Nanobody variants against a pyrin domain-containing protein

A methionine on one of the target's helices was the most distinctive residue of this site, with framework and CDR2 side chains of the starting nanobody gathered against it. The target was a pyrin domain-containing protein from Durocryptodira, possibly a single domain of it. All structures and outcomes here were predicted, and no affinity was measured.

Target sequence: MSARDRLENVLEELEEMDFKKFKVKLNQAQPPSGCSNIPRGRLERADCLDVCSLMISYYLEMGAIQMAKQVLEDINQRDLAARLEGV

Starting nanobody: EVQLVESGGGLVQPGGSLTLSCAASGFTVSSYPMAWYRQAPGKKRELVAGIFVDGSTLYMDSVKGRFTISRDNAKNSVYLQMNSLRAEDTAVYYCATTKVVDVGGIRDFDILWGQGTLVTVSS

In silico complex, binder last:
């Protein structure tokens, strides 16, 4: 299973309200050095696959994984964040 | 114009080693995250290893302990040292980064790919 596939699967398990929290926190999170934040306008109507694509285009797949783990932890989704370990 | 050019691919026996190079032009490699991907025949392109701007690295489990990504800022290049090669490492290897693009007057980011270099691991 690719890192992209694992990210998609993890984000798809978020309930609607938690997915909204994820997008808000993702916009607010400090990006990896040298990268830019994903603007709120790009995330607001984005579904799970759109969010994954945005994260990969902004941060590369490796940065997307790192950011997803951080944001999931920030919204108290530690079980899901743990599923991104070892990719 | 921004470009990534991979080199160093070739035929190698199982257990062997190979060093891939990615030369960048039009931007400074130390200012952007850089990664190596690979695509085996009939398979999707997959991440192999990455190096962040701060120098920290990430490896997929399939290559951890065998591959090392590094960056040489003086040569504006990124490398992938591949040791203990296996038949399943056979693929076209691509260097990648993210770059700013204009899409209909909106600033966005897209992935810049090189043309790839073929690595064949065969006895």
């Amino acid at each position: 299973m690719s890192a992209r596939d694992r990210l998609e699967n993890v984000l798809e398990e978020l309930e609607e309200m938690d997915f909204k929290k994820f997008k808000v926190k993702l916009n607010q999170a400090q990006p990896p050095s040298g990268c830019s934040n994903i603007p709120r306008g790009r995330l607001e109507r984005a579904d799970c696959l759109d969010v994954c694509s945005l994260m990969i285009s902004y941060y590369l797949e490796m940065g997307a994984i790192q950011m997803a783990k951080q944001v999931l932890e920030d919204i108290n989704q530690r079980d899901l964040a743990a599923r991104l370990e070892g990719v | 114009e921004v470009q990534l050019v991979e080199s160093g691919g070739g035929l190698v026996q199982p257990g062997g080693s190979l060093t891939l190079s990615c030369a960048a032009s039009g931007f400074t490699v130390s200012s952007y995250p850089m990664a190596w991907y690979r695509q085996a025949p009939g398979k999707k392109r997959e991440l192999v290893a990455g190096i962040f701007v701060d120098g920290s690295t990430l490896y997929m489990d399939s290559v951890k302990g065998r591959f090392t990504i590094s960056r040489d800022n003086a040569k504006n290049s990124v490398y992938l040292q591949m040791n203990s090669l296996r038949a399943e490492d056979t693929a076209v290897y691509y260097c990648a980064t993210t770059k700013v693009v204009d899409v209909g007057g909106i600033r966005d980011f897209d992935i810049l790919w090189g043309q790839g270099t073929l690595v064949t691991v065969s006895s």

Residues were numbered sequentially along each chain, without an antibody scheme. At the start, binder L47, F52 and L58 met that methionine, target M62, while binder P33, T98 and I111 lay against target L60. Binder D108 formed a salt bridge with target R42. Each substitution was made in the binder, on the parent sequence, meaning the best design up to that point.

1. Our model estimated that F109→Y diminished binding. In CDR3, F109 had rested against target S36 and Y58. Tyrosine added only a hydroxyl, yet the variant could not be placed reliably, perhaps because the site suited neither a longer nor a more polar ring.

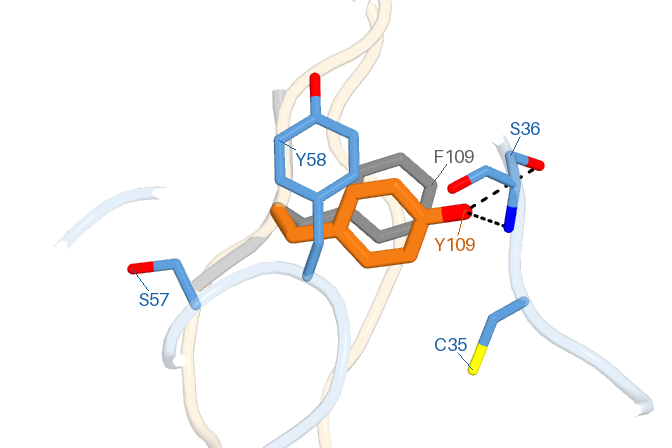
F109→Y, with the old side chain gray, the new one orange, and target C35, S36, S57 and Y58 blue. Dashes in these pictures mark polar contacts in a single prediction; some don't hold up in repeat predictions, and the text doesn't count them.

2. On a quick computational pass, F109→W seemed to hurt binding. No dependable pose emerged to replace the phenylalanine's packing against target S36 and Y58. The bulkier indole may have been hard to accommodate, and F109 stayed.

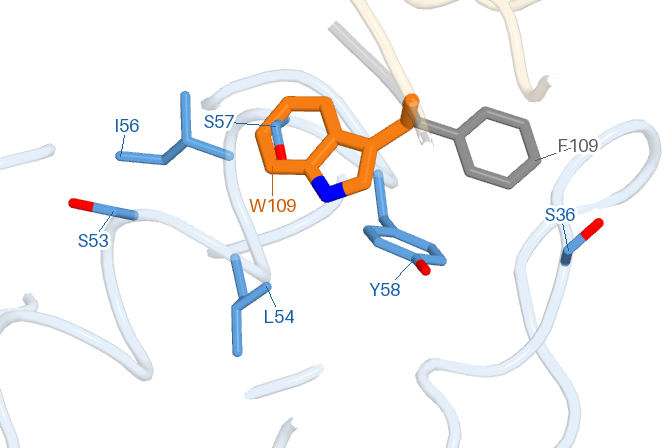
F109→W laid onto the parent's pose, with target S36, S53, L54, I56, S57 and Y58.

3. The predicted affinity of the R107→G variant, set against the parent sequence, came out behind. This CDR3 arginine had only grazed target S36 and Y58, so direct contacts explained little. The variant's pose was uncertain, possibly because glycine made the loop more flexible.

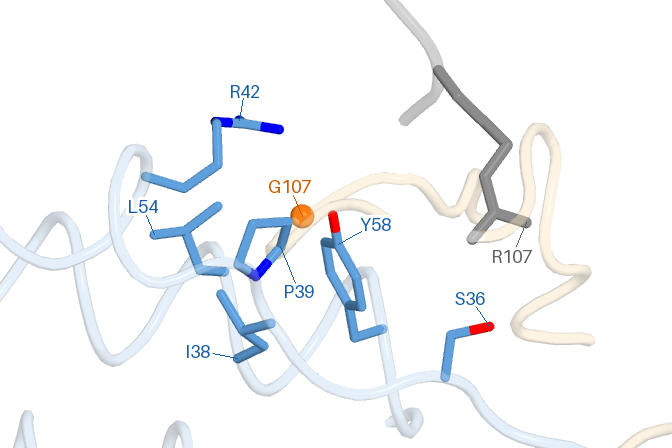
R107→G laid onto the parent's pose, with target S36, I38, P39, R42, L54 and Y58.

4. Our model estimated that D110→T weakened binding. D110, also in CDR3, had made marginal contact with target S57, and the threonine variant had no trustworthy placement. The contacts did not account for the decline.

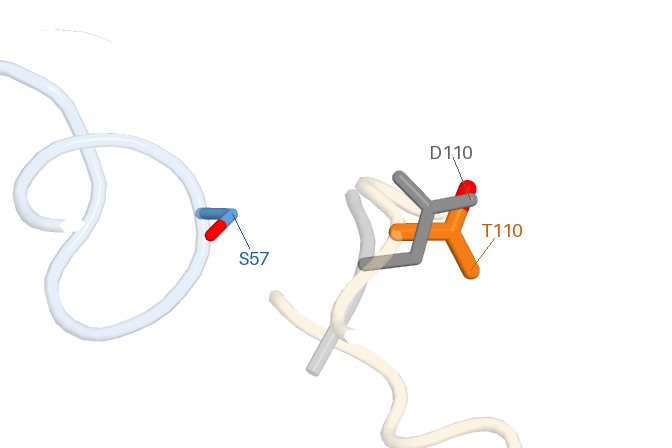
D110→T laid onto the parent's pose, beside target S57.

5. A quick look at P33→I suggested a loss of predicted binding. The CDR1 proline had nestled against target C35 and L60, whereas isoleucine left the complex poorly defined. Proline's compact ring and restricted backbone may both have mattered.

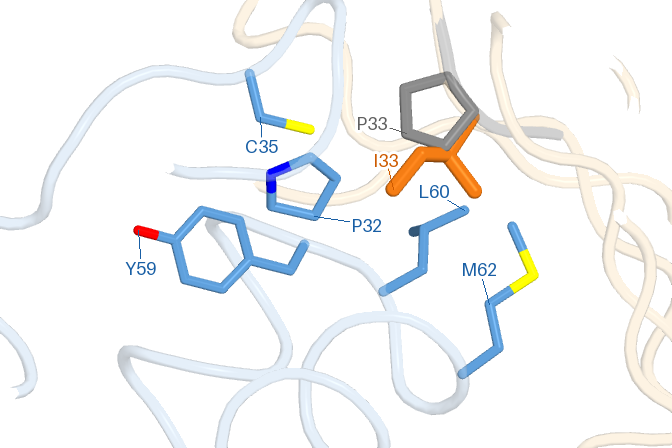
P33→I laid onto the parent's pose, with target P32, C35, Y59, L60 and M62.

6. In computed affinity, the F52→L variant trailed the parent sequence. The CDR2 phenylalanine had spread across target P32, M62, G63 and Q66. Leucine was still hydrophobic but yielded no reliable pose, suggesting that this surface needed a broad, flat ring.

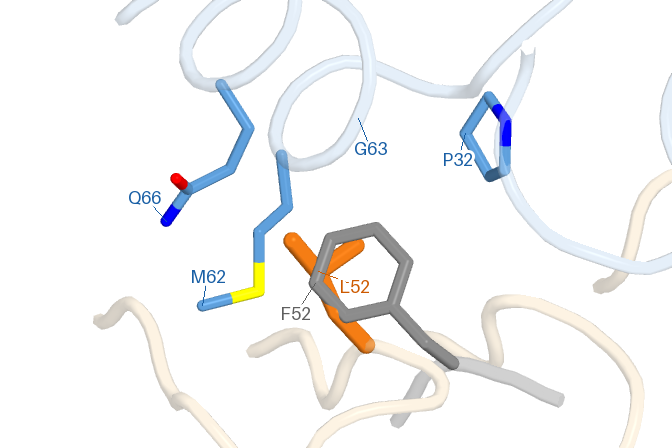
F52→L with target P32, M62, G63 and Q66.

7. Our model estimated that L58→Y boosted binding greatly. In CDR2, leucine had packed against target M62, and tyrosine kept that contact while reaching target V87. Binder A35 also came against target M62. The longer aromatic side chain probably covered more of this nonpolar patch, and the variant became the parent sequence.

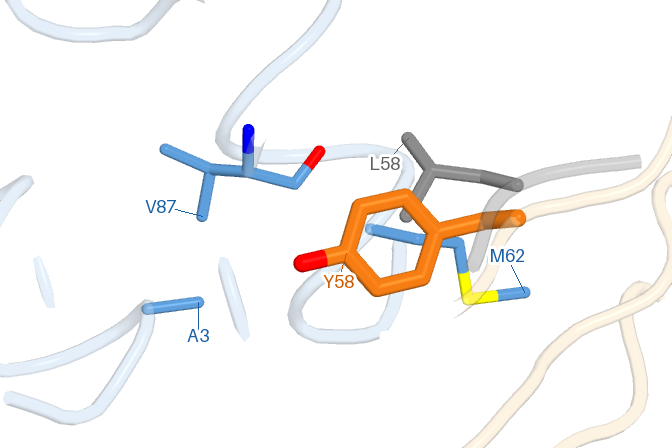
L58→Y with target A3, M62 and V87.

8. On a quick pass, Y58→N seemed to hurt modelled binding badly. Asparagine still met target M62 but no longer reached V87. Binder A35 also lost target M62, and binder F52 lost target Q66. A short polar amide apparently could not replace the ring in this pose.

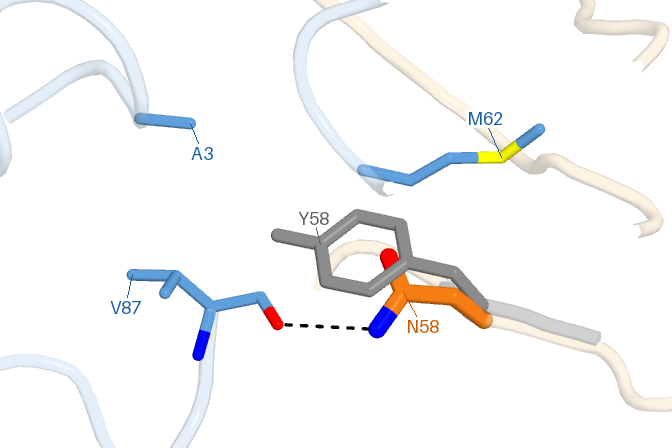
Y58→N with target A3, M62 and V87.

9. The expected affinity of the I51→F variant fell below that of the parent sequence. Both side chains at this CDR2 position only brushed target M62. Binder V53 gained target G34, but binder A35, L47 and F52 lost target M62, E61 and Q66, respectively. The larger residue may have acted indirectly, by shifting its neighbours.

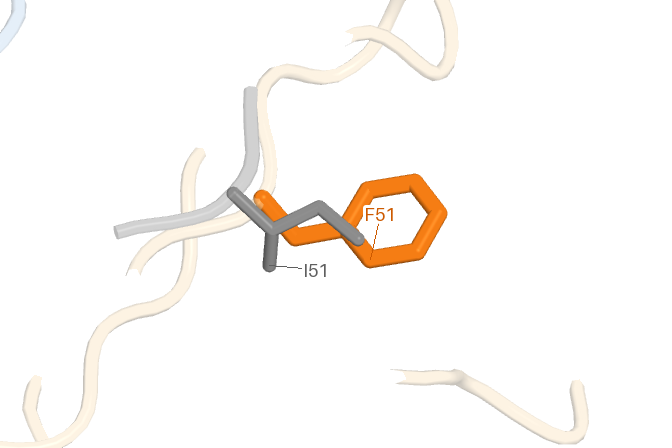
I51→F, with no target residue close enough to be drawn.

10. Our model estimated that Y58→D left binding about the same. The nanobody adopted a different pose, in which aspartate touched target S2 and hydrogen-bonded to the backbone of target A3, in place of tyrosine's contacts with M62 and V87. The tie therefore did not show that aspartate suited the original patch. Binder Y58 was retained.

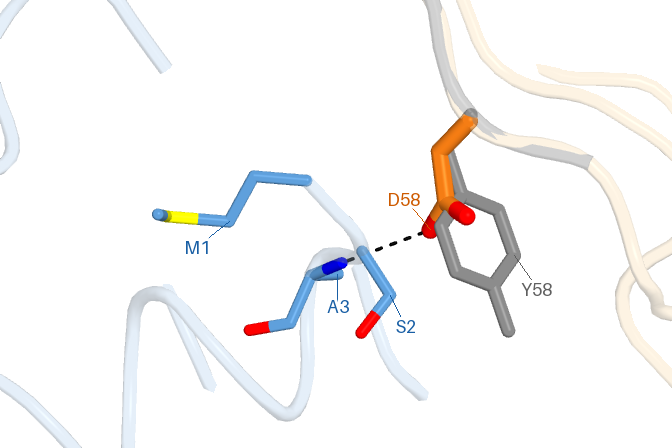
Y58→D, with the old binder laid onto the new pose beside target M1, S2 and A3.

11. A quick computation on F109→V suggested that it helped binding. Valine gave up the ring's contact with target S36, stayed against target Y58 and made a hydrogen bond from its backbone to target S57. Binder T98 gained target Y59, and binder I111 gained target S57. The smaller side chain probably let CDR3 settle closer to the helix, and V109 was carried forward.

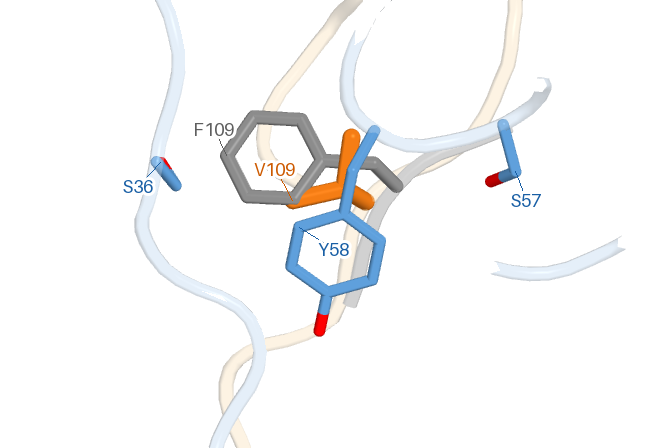
F109→V with target S36, S57 and Y58.

12. The predicted affinity of the F52→S variant came out far behind the parent sequence. Phenylalanine had covered target M62, G63 and Q66, and with serine the nanobody found no convincing position. As with leucine earlier, removing the aromatic face was the likely cause.

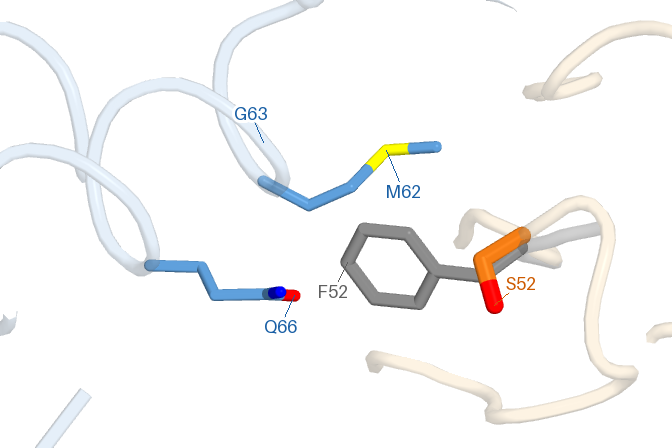
F52→S laid onto the parent's pose, with target M62, G63 and Q66.

13. Our model estimated that P33→T sharply diminished binding. Proline had fitted against target G34, C35 and L60, while threonine gave no dependable pose. Both a nonpolar and a polar replacement had now fared worse, which pointed to proline's shape or rigidity.

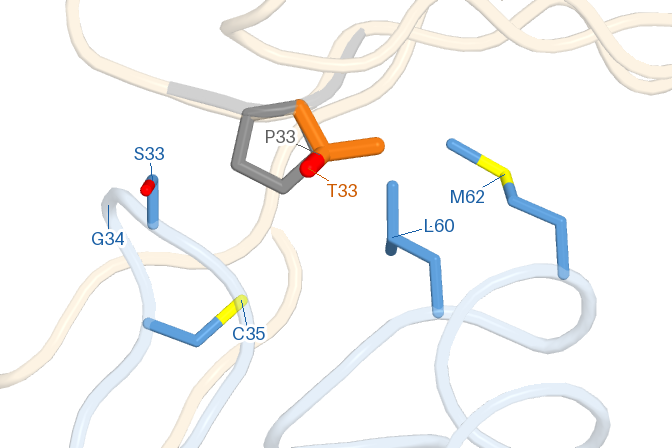
P33→T laid onto the parent's pose, with target S33, G34, C35, L60 and M62.

14. On a quick pass, A35→L seemed to hurt predicted binding severely. The methyl group of this CDR1 alanine had already reached target M62. The leucine variant could not be positioned with confidence, plausibly because its extra carbons crowded the methionine.

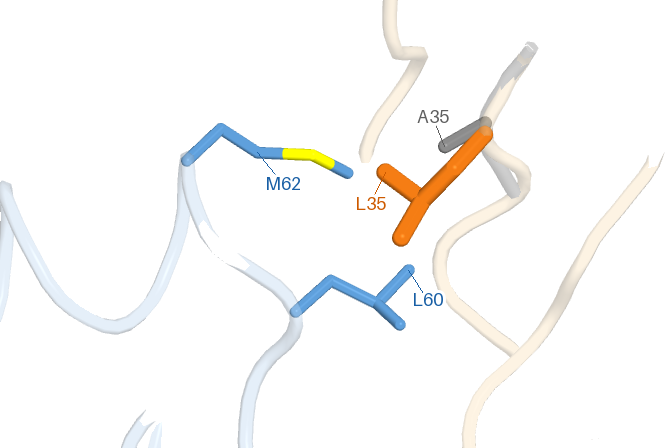
A35→L laid onto the parent's pose, with target L60 and M62.

15. The computed affinity of the Y32→I variant, set against the parent sequence, came out ahead. Both residues at this CDR1 position merely skimmed target G34. Elsewhere, binder T98 gained target Y58 and binder P33 lost target L60. These shifts did not clearly explain the improvement. I32 joined the parent sequence.

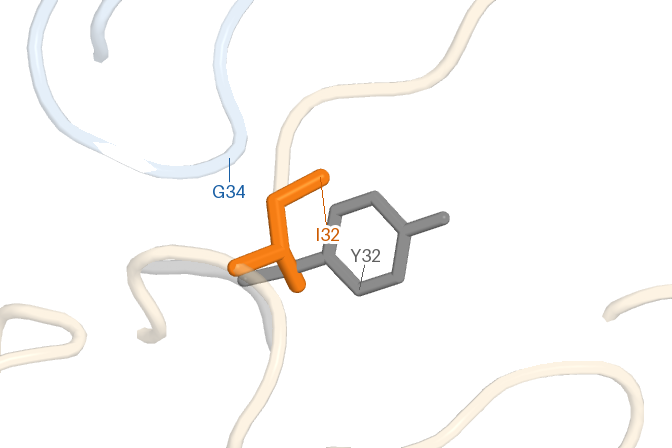
Y32→I beside target G34.

16. Our model estimated that V53→L greatly reduced binding. Leucine preserved the CDR2 valine's contact with target S33, but neighbouring binder F52 lost target Q66. The longer side chain may have nudged the ring aside, although the visible change was small for so large a drop.

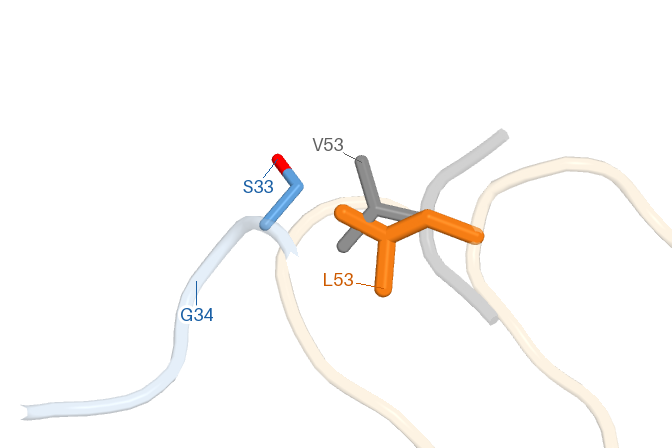
V53→L with target S33 and G34.

17. A quick look at V53→T suggested a large loss of modelled binding. Valine had leaned on target S33, and threonine left the pose in doubt. Because the two are nearly the same shape, exchanging a methyl for a hydroxyl was probably the cost.

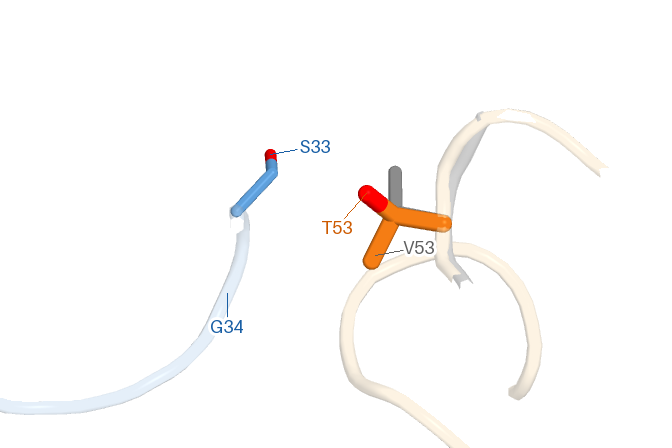
V53→T laid onto the parent's pose, with target S33 and G34.

18. In predicted affinity, the V109→L variant fell far short of the parent sequence. Leucine made a backbone hydrogen bond to target S57 but lost valine's packing against target Y58. That bond was apparently insufficient by itself, and valine's short, beta-branched shape seemed to fit better than any larger residue tried here.

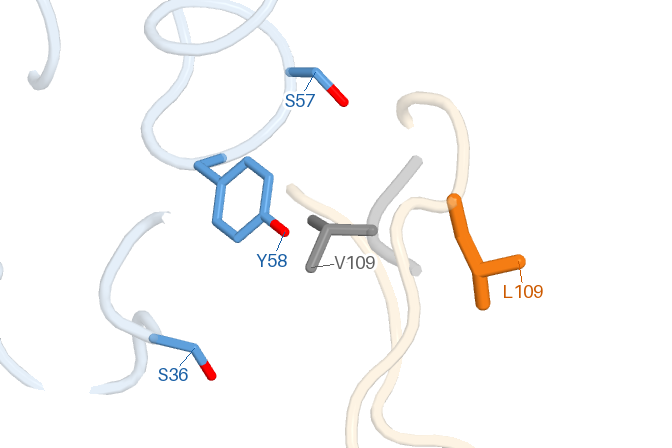
V109→L with target S36, S57 and Y58.

The best design overall was variant 15, which carried Y32→I, L58→Y and F109→V. It ranked far above the start in predicted binding, and its interface was modelled with confidence.

Final nanobody: EVQLVESGGGLVQPGGSLTLSCAASGFTVSSIPMAWYRQAPGKKRELVAGIFVDGSTYYMDSVKGRFTISRDNAKNSVYLQMNSLRAEDTAVYYCATTKVVDVGGIRDVDILWGQGTLVTVSS

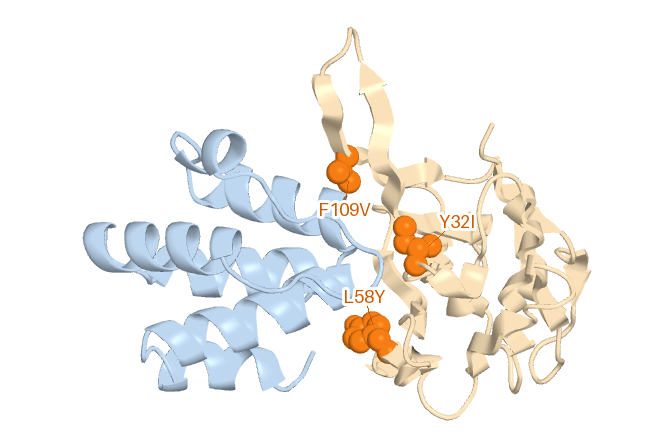
The whole final complex, with the target pale blue, the binder pale orange and the side chains that differ from the start as orange spheres.

The predictions favored a binder that surrounded target M62 with closely fitted side chains: a small A35, an aromatic F52, and a tyrosine at 58 that also reached target V87. Aspartate at 58 kept pace only in a different pose. Along the target's S33 to C35 loop, they favored a rigid proline at binder 33 and a compact, nonpolar valine at 53, with isoleucine preferred to tyrosine at 32 for unclear reasons. Against target Y58, they favored valine at binder 109.

The rest of the modelled interface was never varied. Binder Y37 hydrogen-bonded to target E61, binder L47 lay against target E61 and M62, binder T98 and I111 met target L60 and the adjoining helix, and binder D108 paired with target R42. The changes to avoid, by these predictions, were extra bulk at binder 35, 51, 53 or 109, threonine at 53, asparagine at 58, and loss of the ring at 33 or 52. Glycine at 107 and threonine at 110 were also disfavored, even though the residues they replaced hardly reached the target.